# Side-chain swaps in a minibinder for a JAB domain-containing protein

A tryptophan, with its broad indole ring, sits on a helix at the binding site of our target, a JAB domain-containing protein from Methylobacteriaceae.

Target sequence: MPRLRAGRVILQFGDGGLILLAPSVEAAVARFLSDAEIRLEAGGIFVGSHRGPHVEITACTTPLPRDVRRPTLFDRRDPGHSAAALEAWTRSGGTETFVGEWHTHPVDDPMPSGLDRRTWASIMGRVPDPVVFLIAGRRSVWCAHGWRGELRRAAVLDGE

Starting 64-residue binder: MKTDLSRETLKKIFRAAQELHKRGITMDDLPSLEGNKEVEEALELALEFVEKGKTVEEFIKEAR

Computed backbone of the complex, before any changes:
Amino acid sequence: MPRLRAGRVILQFGDGGLILLAPSVEAAVARFLSDAEIRLEAGGIFVGSHRGPHVEITACTTPLPRDVRRPTLFDRRDPGHSAAALEAWTRSGGTETFVGEWHTHPVDDPMPSGLDRRTWASIMGRVPDPVVFLIAGRRSVWCAHGWRGELRRAAVLDGE
Amino acid sequence: MKTDLSRETLKKIFRAAQELHKRGITMDDLPSLEGNKEVEEALELALEFVEKGKTVEEFIKEAR
């Protein structure tokens, strides 16, 4: 997992939009990339806010009891993920909400599978706002900004 | 309704319902986060219970 600017990961897509991951989010995802954890795919949702063209990701969920974790699959089934997004929305007065999802692949440089792409298309069909999709690997991440059924790749900005 | 949602999750939903009721926010105002019907149905029930002045324990008993 790249570690950049003051412990925050920043990615850029398309028309200059930024995706900003809080250090706590980066740390939570990174826990599942250790040798002990990476053999089973992990995942969750991202919670945050849209700020103009940018997405600020301030929290995430991690695997919950009803989720399915396999070497080649993370299936987010636990309703606790949706409940966490609801709680964030109500606590923030409507400014924080579901903004994306993440999962891990047990490889250095991940790429989305056909199943990942089908799942993302389904999510974009249910959510009216843009969605961040992130796959974390040992060395790098694959990230995209999903909007109206289209994915725009987001690239990690080099550290300063 | 009968659901397998955990007690902890049901408490979160009830607290959300209390806040929505306090602010006059309806189900139609919520973002469509994931389309999870179990959470949506539980939230609708929770809102009814909050409107009637019932407790979180009464809500959990009815939901489970």
């Amino acid at each position: 997992m790249p570690r950049l600017r003051a412990g925050r990961v920043i990615l850029q897509f398309g028309d200059g939009g930024l995706i900003l991951l809080a250090p706590s989010v980066e740390a939570a995802v990174a826990r599942f990339l250790s040798d002990a954890e990476i053999r089973l795919e992990a995942g969750g949702i991202f919670v945050g806010s849209h700020r103009g063209p940018h997405v600020e990701i301030t929290a995430c969920t991690t695997p919950l009891p009803r989720d399915v974790r396999r070497p080649t699959l993370f299936d987010r089934r636990d309703p606790g993920h949706s409940a966490a997004a609801l709680e964030a929305w109500t606590r923030s007065g409507g400014t924080e909400t579901f903004v994306g999802e993440w999962h891990t692949h047990p490889v250095d440089d991940p790429m989305p599978s056909g199943l990942d792409r089908r799942t993302w298309a389904s999510i974009m069909g249910r959510v009216p706002d843009p969605v961040v999709f992130l796959i974390a690997g040992r060395r790098s991440v694959w990230c995209a900004h999903g909007w109206r059924g289209e994915l725009r790749r987001a690239a990690v900005l080099d550290g300063e | 309704m009968k659901t397998d949602l955990s007690r902890e999750t049901l408490k979160k939903i009830f607290r959300a319902a209390q806040e929505l009721h306090k602010r006059g926010i309806t189900m139609d105002d919520l973002p469509s986060l994931e389309g999870n019907k179990e959470v949506e149905e539980a939230l609708e029930l929770a809102l009814e219970f909050v409107e009637k002045g019932k407790t979180v324990e009464e809500f959990i008993k009815e939901a489970r």

All structures and binding changes here are computed, and none is confirmed by measurement. Each mutant is compared with the reference, the best design so far. I45 and residues numbered above 64 belong to the target; all others named are the binder's.

## A16→V + P31→V + L43→W

Problem: A16 touches target L86 and T90, P31 touches W89, and L43 touches L86. True or false: this mutant should outperform the starting design.

Solution: False; it is predicted to underperform. No reliable pose emerges, so crowding near L86 is only a guess.

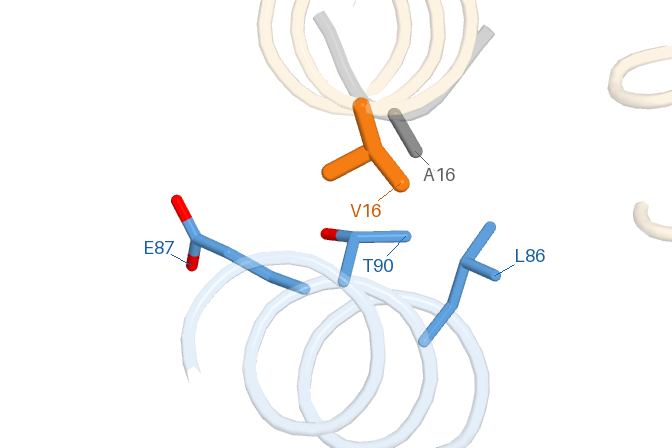
A16→V overlaid on the earlier pose, with the old side chain gray, the new one orange and target L86, E87 and T90 blue. The close-ups each come from a single predicted structure, whose polar contacts are dashed; the discussion ignores those that don't recur across predictions.

## R23→Q + E34→F

Problem: R23 hydrogen-bonds to the target's T90 backbone. Loop residue E34 pairs with R76, bonds to S82 and R126, and touches F98. Is this mutant worth synthesizing for tighter binding?

Solution: Likely so: predicted binding improves greatly, making it the reference. Q23 keeps the backbone bond, while F34 lies against F98 and V127. Nonpolar packing may compensate for the lost salt bridge, but neither swap is tested alone.

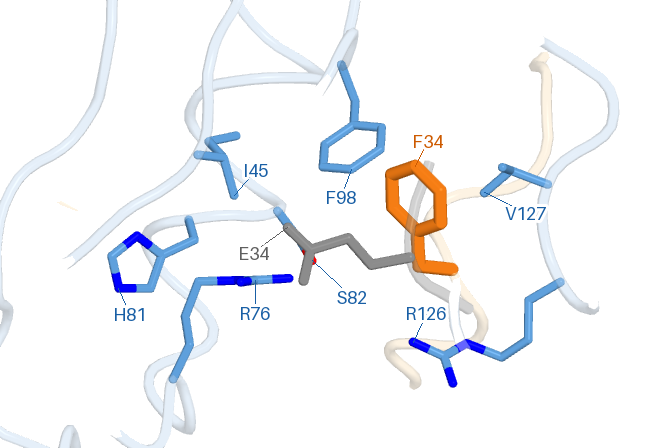
E34→F among target R76, S82, F98 and V127.

## D4→Y + P31→I + V39→Y

Problem: D4 forms a salt bridge with target R66, P31 meets W89, and V39, in helix 2, meets P79. What is the predicted effect on binding?

Solution: Decline, and a large one. The binder cannot be placed reliably; lost charge pairing or excess bulk at 39 might contribute.

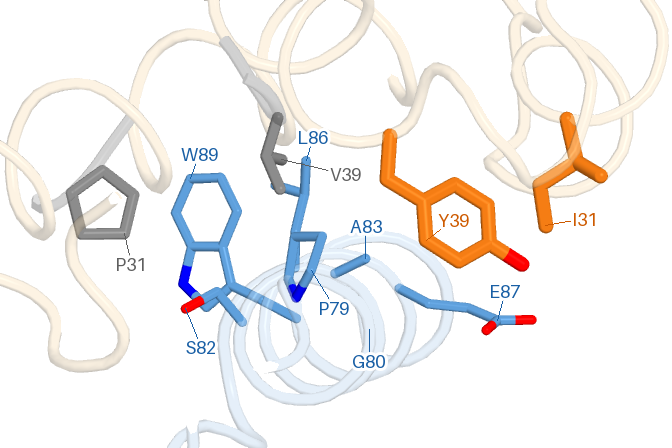
V39→Y and P31→I near target P79, S82 and W89.

## E19→S + Q23→M + L30→R

Problem: E19 and Q23 contact target T90, and L30 rests on W89. True or false: these swaps change binding very little.

Solution: False; modelled binding deteriorates sharply, leaving no trustworthy pose. Possibly methionine forfeits glutamine's hydrogen bond, or arginine brings charge into a nonpolar contact.

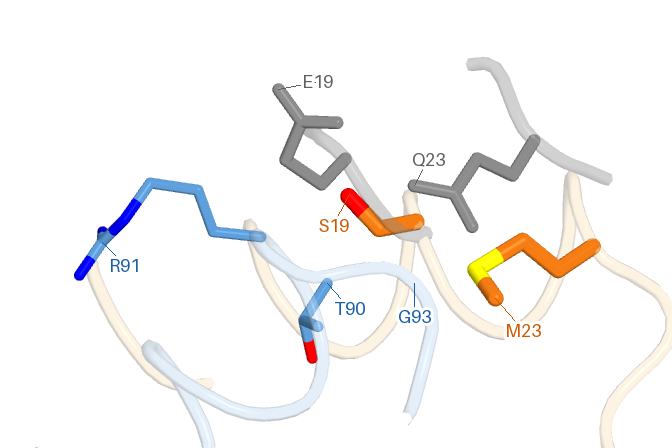
Q23→M and E19→S beside target T90, R91 and G93.

## D4→Y + L47→F + E62→K

Problem: D4 pairs with target R66, while the helical residues L47 and E62 make no lasting target contact. Is binding diminished?

Solution: Yes, severely, in the prediction. Without a dependable pose, contacts cannot explain why.

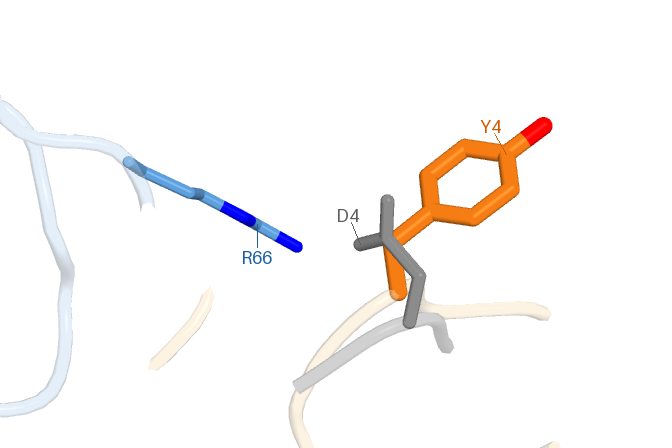
D4→Y beside target R66.

## L5→Y + R15→H + A16→S

Problem: L5 touches target P79. On helix 1, R15 pairs with E87, and A16 meets L86 and T90. True or false: this mutant should beat the reference.

Solution: False; it is expected to bind far more weakly. Y5 retains P79, but H15 loses the salt bridge and S16 keeps only L86. A hydroxyl beside leucine may add to the cost.

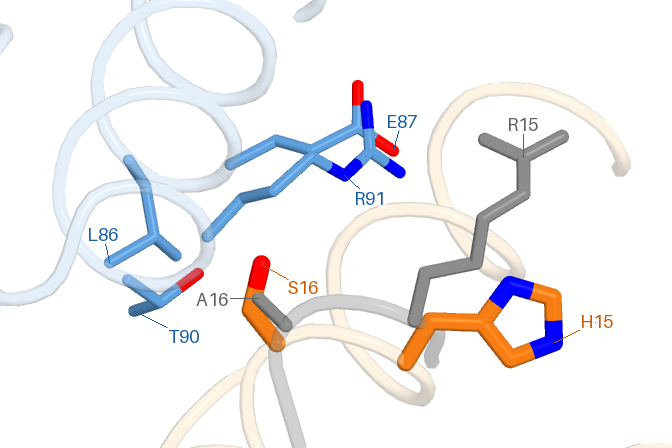
A16→S and R15→H facing target L86, E87, T90 and R91.

## K12→D + F34→V + L43→Q

Problem: K12 lies along target A83, A84 and E87, F34 touches F98 and V127, and L43 touches L86. Is this mutant worth making?

Solution: No, it is predicted to bind worse. The pose shifts, with D12 pairing with R66 and Q43 bonding to S82, while V34 keeps both partners. Aspartate and glutamine may suit the original nonpolar contacts poorly.

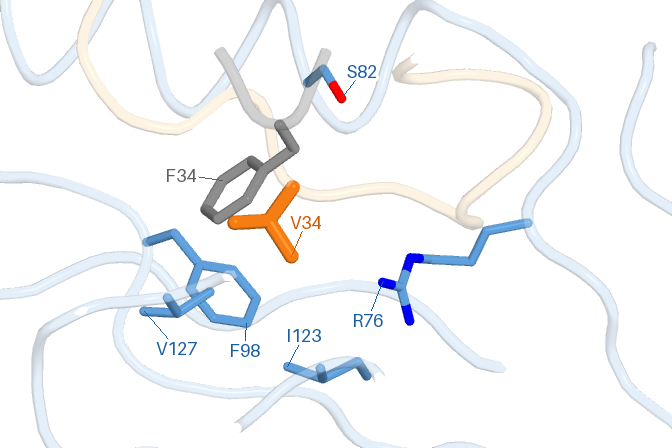
F34→V near target F98, I123 and V127.

## T9→I + Q23→R

Problem: On helix 1, T9 touches target G80 and Q23 bonds to the T90 backbone. Which word describes the computed change in binding?

Solution: Decline. I9 reaches P79 and A83, and R23 bonds to the G93 backbone. However, D4 loses its salt bridge and K12 leaves A83 and A84, which may outweigh those gains.

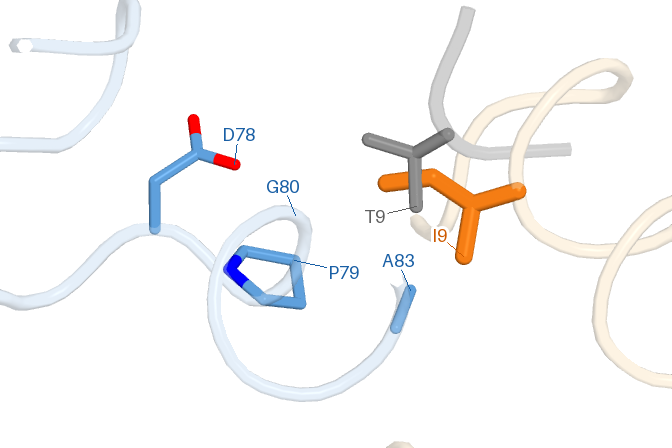
T9→I beside target P79, G80 and A83.

## T9→I + K12→I + Q23→R

Problem: T9 meets target G80, K12 spans A83, A84 and E87, and Q23 bonds to T90. True or false: binding hardly changes.

Solution: False; predicted binding improves, and this becomes the reference. I9 and I12 share A83, while R23 lies on W89 and bonds to the G93 backbone. Only K12→I separates this mutant from the previous one, so it earns the credit in this background. A branched hydrocarbon probably covers the small, nonpolar A83 better than a flexible, charged lysine does.

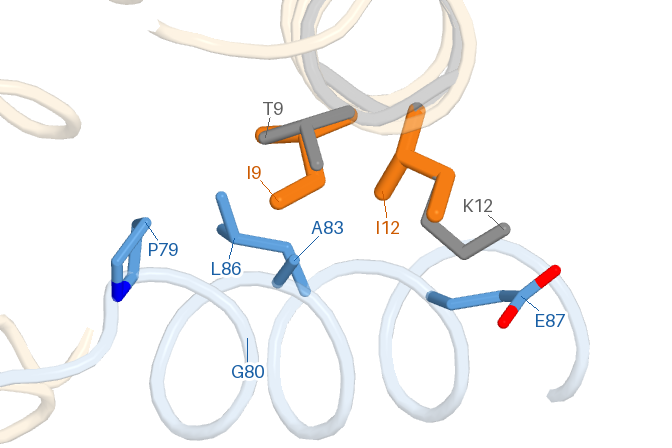
K12→I and T9→I near target P79, A83 and E87, with the old binder overlaid on the new pose.

## A16→T + L20→M + V39→F

Problem: A16 touches target L86, L20 touches W89, and V39 touches P79 and S82. Does binding weaken?

Solution: Yes, a large loss is predicted. T16 bonds to T90, M20 keeps W89, and F39 adds A83 and L86. Yet N36 loses R77 and P79, and E38 loses R66, suggesting that the ring displaces its neighbors.

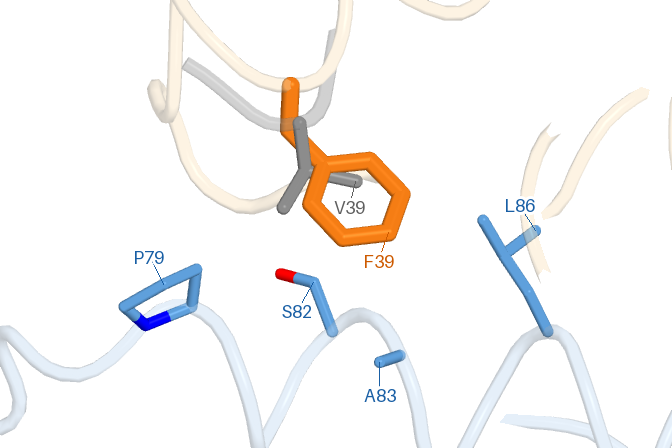
V39→F against target P79, S82, A83 and L86.

## I12→M + E19→W

Problem: I12 contacts target A83 and E87, and E19 rests against W89. True or false: this mutant should outperform the reference.

Solution: False; its computed binding is far poorer. M12 keeps both partners and W19 spreads over W89, T90 and G93, but R23 loses its bond to G93. The indole may compete for arginine's space.

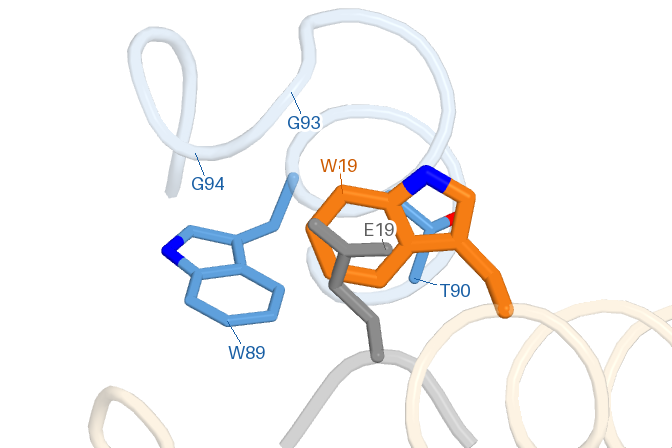
E19→W beside target W89, T90 and G93.

## R15→M + L30→F + F34→E

Problem: R15 grazes target T90. In the loop, L30 touches W89, and F34 touches L86 and F98. Does this mutant merit synthesis?

Solution: Probably yes; predicted binding is tighter, and it becomes the reference. M15 still only grazes T90, F30 spans L86 and W89, and E34 regains R76, S82 and R126. S32 also gains contacts with A85, W89 and T97. The larger ring at 30 may seat the loop so that glutamate's polar bonds pay off, though no swap is isolated.

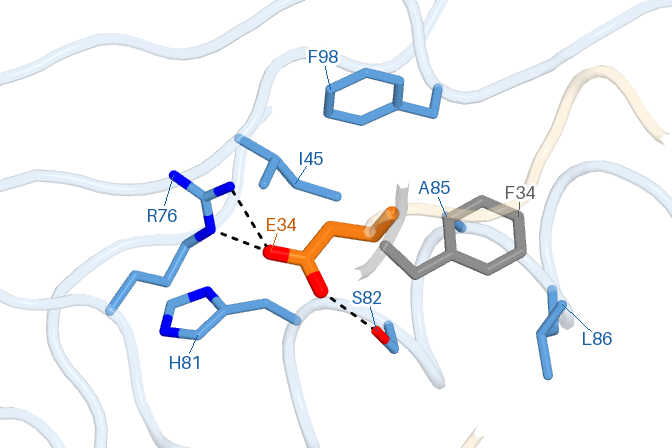
F34→E among target I45, R76, H81, S82 and F98.

## E34→Y + G35→W + V39→Q

Problem: E34 bonds to target R76, S82 and R126, G35 skims S82 and R126, and V39 meets P79 and S82. What happens to modelled binding?

Solution: Decline, by a wide margin. Y34 touches only R126, W35 leans on S82, and Q39 bonds to P79 and S82. These contacts apparently cannot replace glutamate's network.

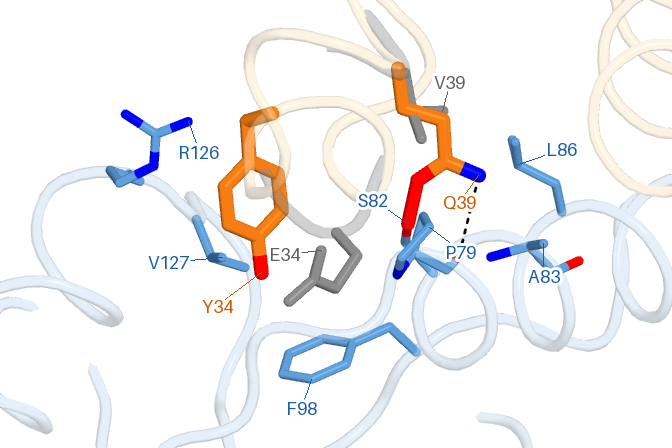
E34→Y and V39→Q near target P79, S82 and R126, with the old binder overlaid on the new pose.

## S32→P + E34→N

Problem: S32 bonds to the target backbone at A85 and F98, and E34 pairs with R76. True or false: these swaps make little difference.

Solution: False; predicted binding falls steeply. P32 has no hydroxyl and loses steady contact, while neutral N34 keeps S82 and F98 but no salt bridge. Either loss could be responsible.

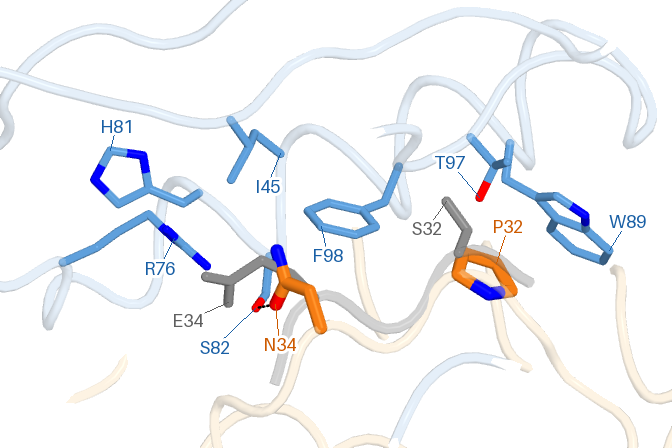
E34→N and S32→P near target R76, S82, W89 and F98.

## I12→K + M15→Y + N36→F

Problem: I12 covers target A83, L86 and E87, M15 brushes T90, and N36 bonds to R77 and S82. Is binding diminished?

Solution: Yes, it is expected to drop greatly, and no convincing pose is found. Lysine has already fared worse at 12, and phenylalanine cannot make asparagine's side-chain hydrogen bond, so both are suspects.

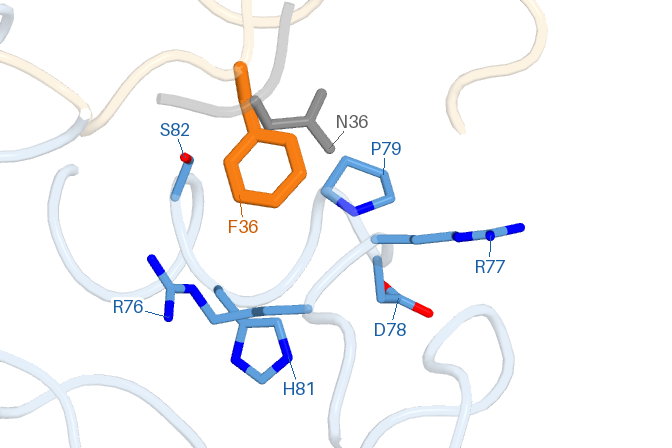
N36→F beside target R77, P79 and S82.

## D4→L + S32→V + V39→N

Problem: D4's backbone bonds to target R66, S32 bonds to A85 and F98, and V39 touches P79 and S82. True or false: this mutant should surpass the reference.

Solution: False; it is predicted to fall far short. L4 keeps the backbone bond and N39 adds hydrogen bonds, but V32 disengages and E34 loses its bond to S82. Removing serine's hydroxyl may loosen the loop.

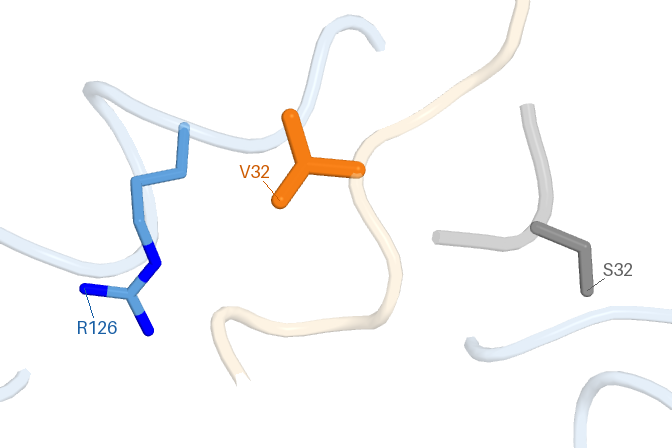
S32→V with target R126, the old binder overlaid on the new pose.

## P31→F + S32→I + G35→V

Problem: P31 touches target T97, S32 bonds to A85 and F98, and G35 skims S82 and R126. Is this mutant worth synthesizing?

Solution: No, its modelled binding is weaker. F31 moves to P128, V35 meets S82, and I32 makes only glancing contact. E34 loses I45 and S82, suggesting that the bulkier loop fits less closely.

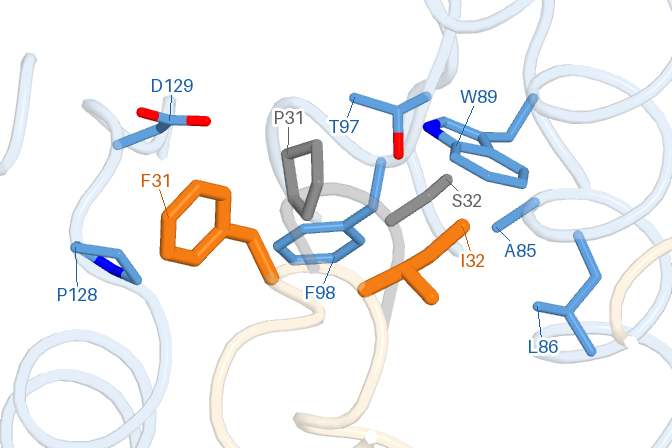
S32→I and P31→F near target W89, T97, F98 and P128.

## The best design and what this target wants

The best design carries T9→I + K12→I + R15→M + L30→F and is predicted to bind far better than the start.

Final sequence: MKTDLSREILKIIFMAAQELHKRGITMDDFPSLEGNKEVEEALELALEFVEKGKTVEEFIKEAR

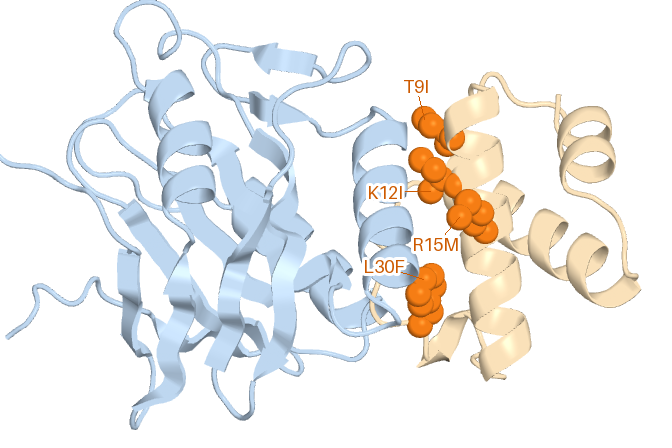
The final complex, with the target pale blue, the binder pale orange and side chains that differ from the start as orange spheres.

The predictions favor nonpolar cover along the target's helix: I9 and I12 over A83, a small A16 against L86, and L20, I25 and F30 around W89, with R23 reaching the G93 backbone. Isoleucine over lysine at 12 is the best-isolated preference.

In the binder's loop, they favor precise polar contacts: S32 and N36 bonding to target backbone, and E34 pairing with R76, although phenylalanine also serves at 34 in an earlier reference. Judging from combined swaps, they disfavor removing the hydroxyl at 32, enlarging A16 or G35, replacing P31, and trading the compact V39 for an aromatic or polar side chain.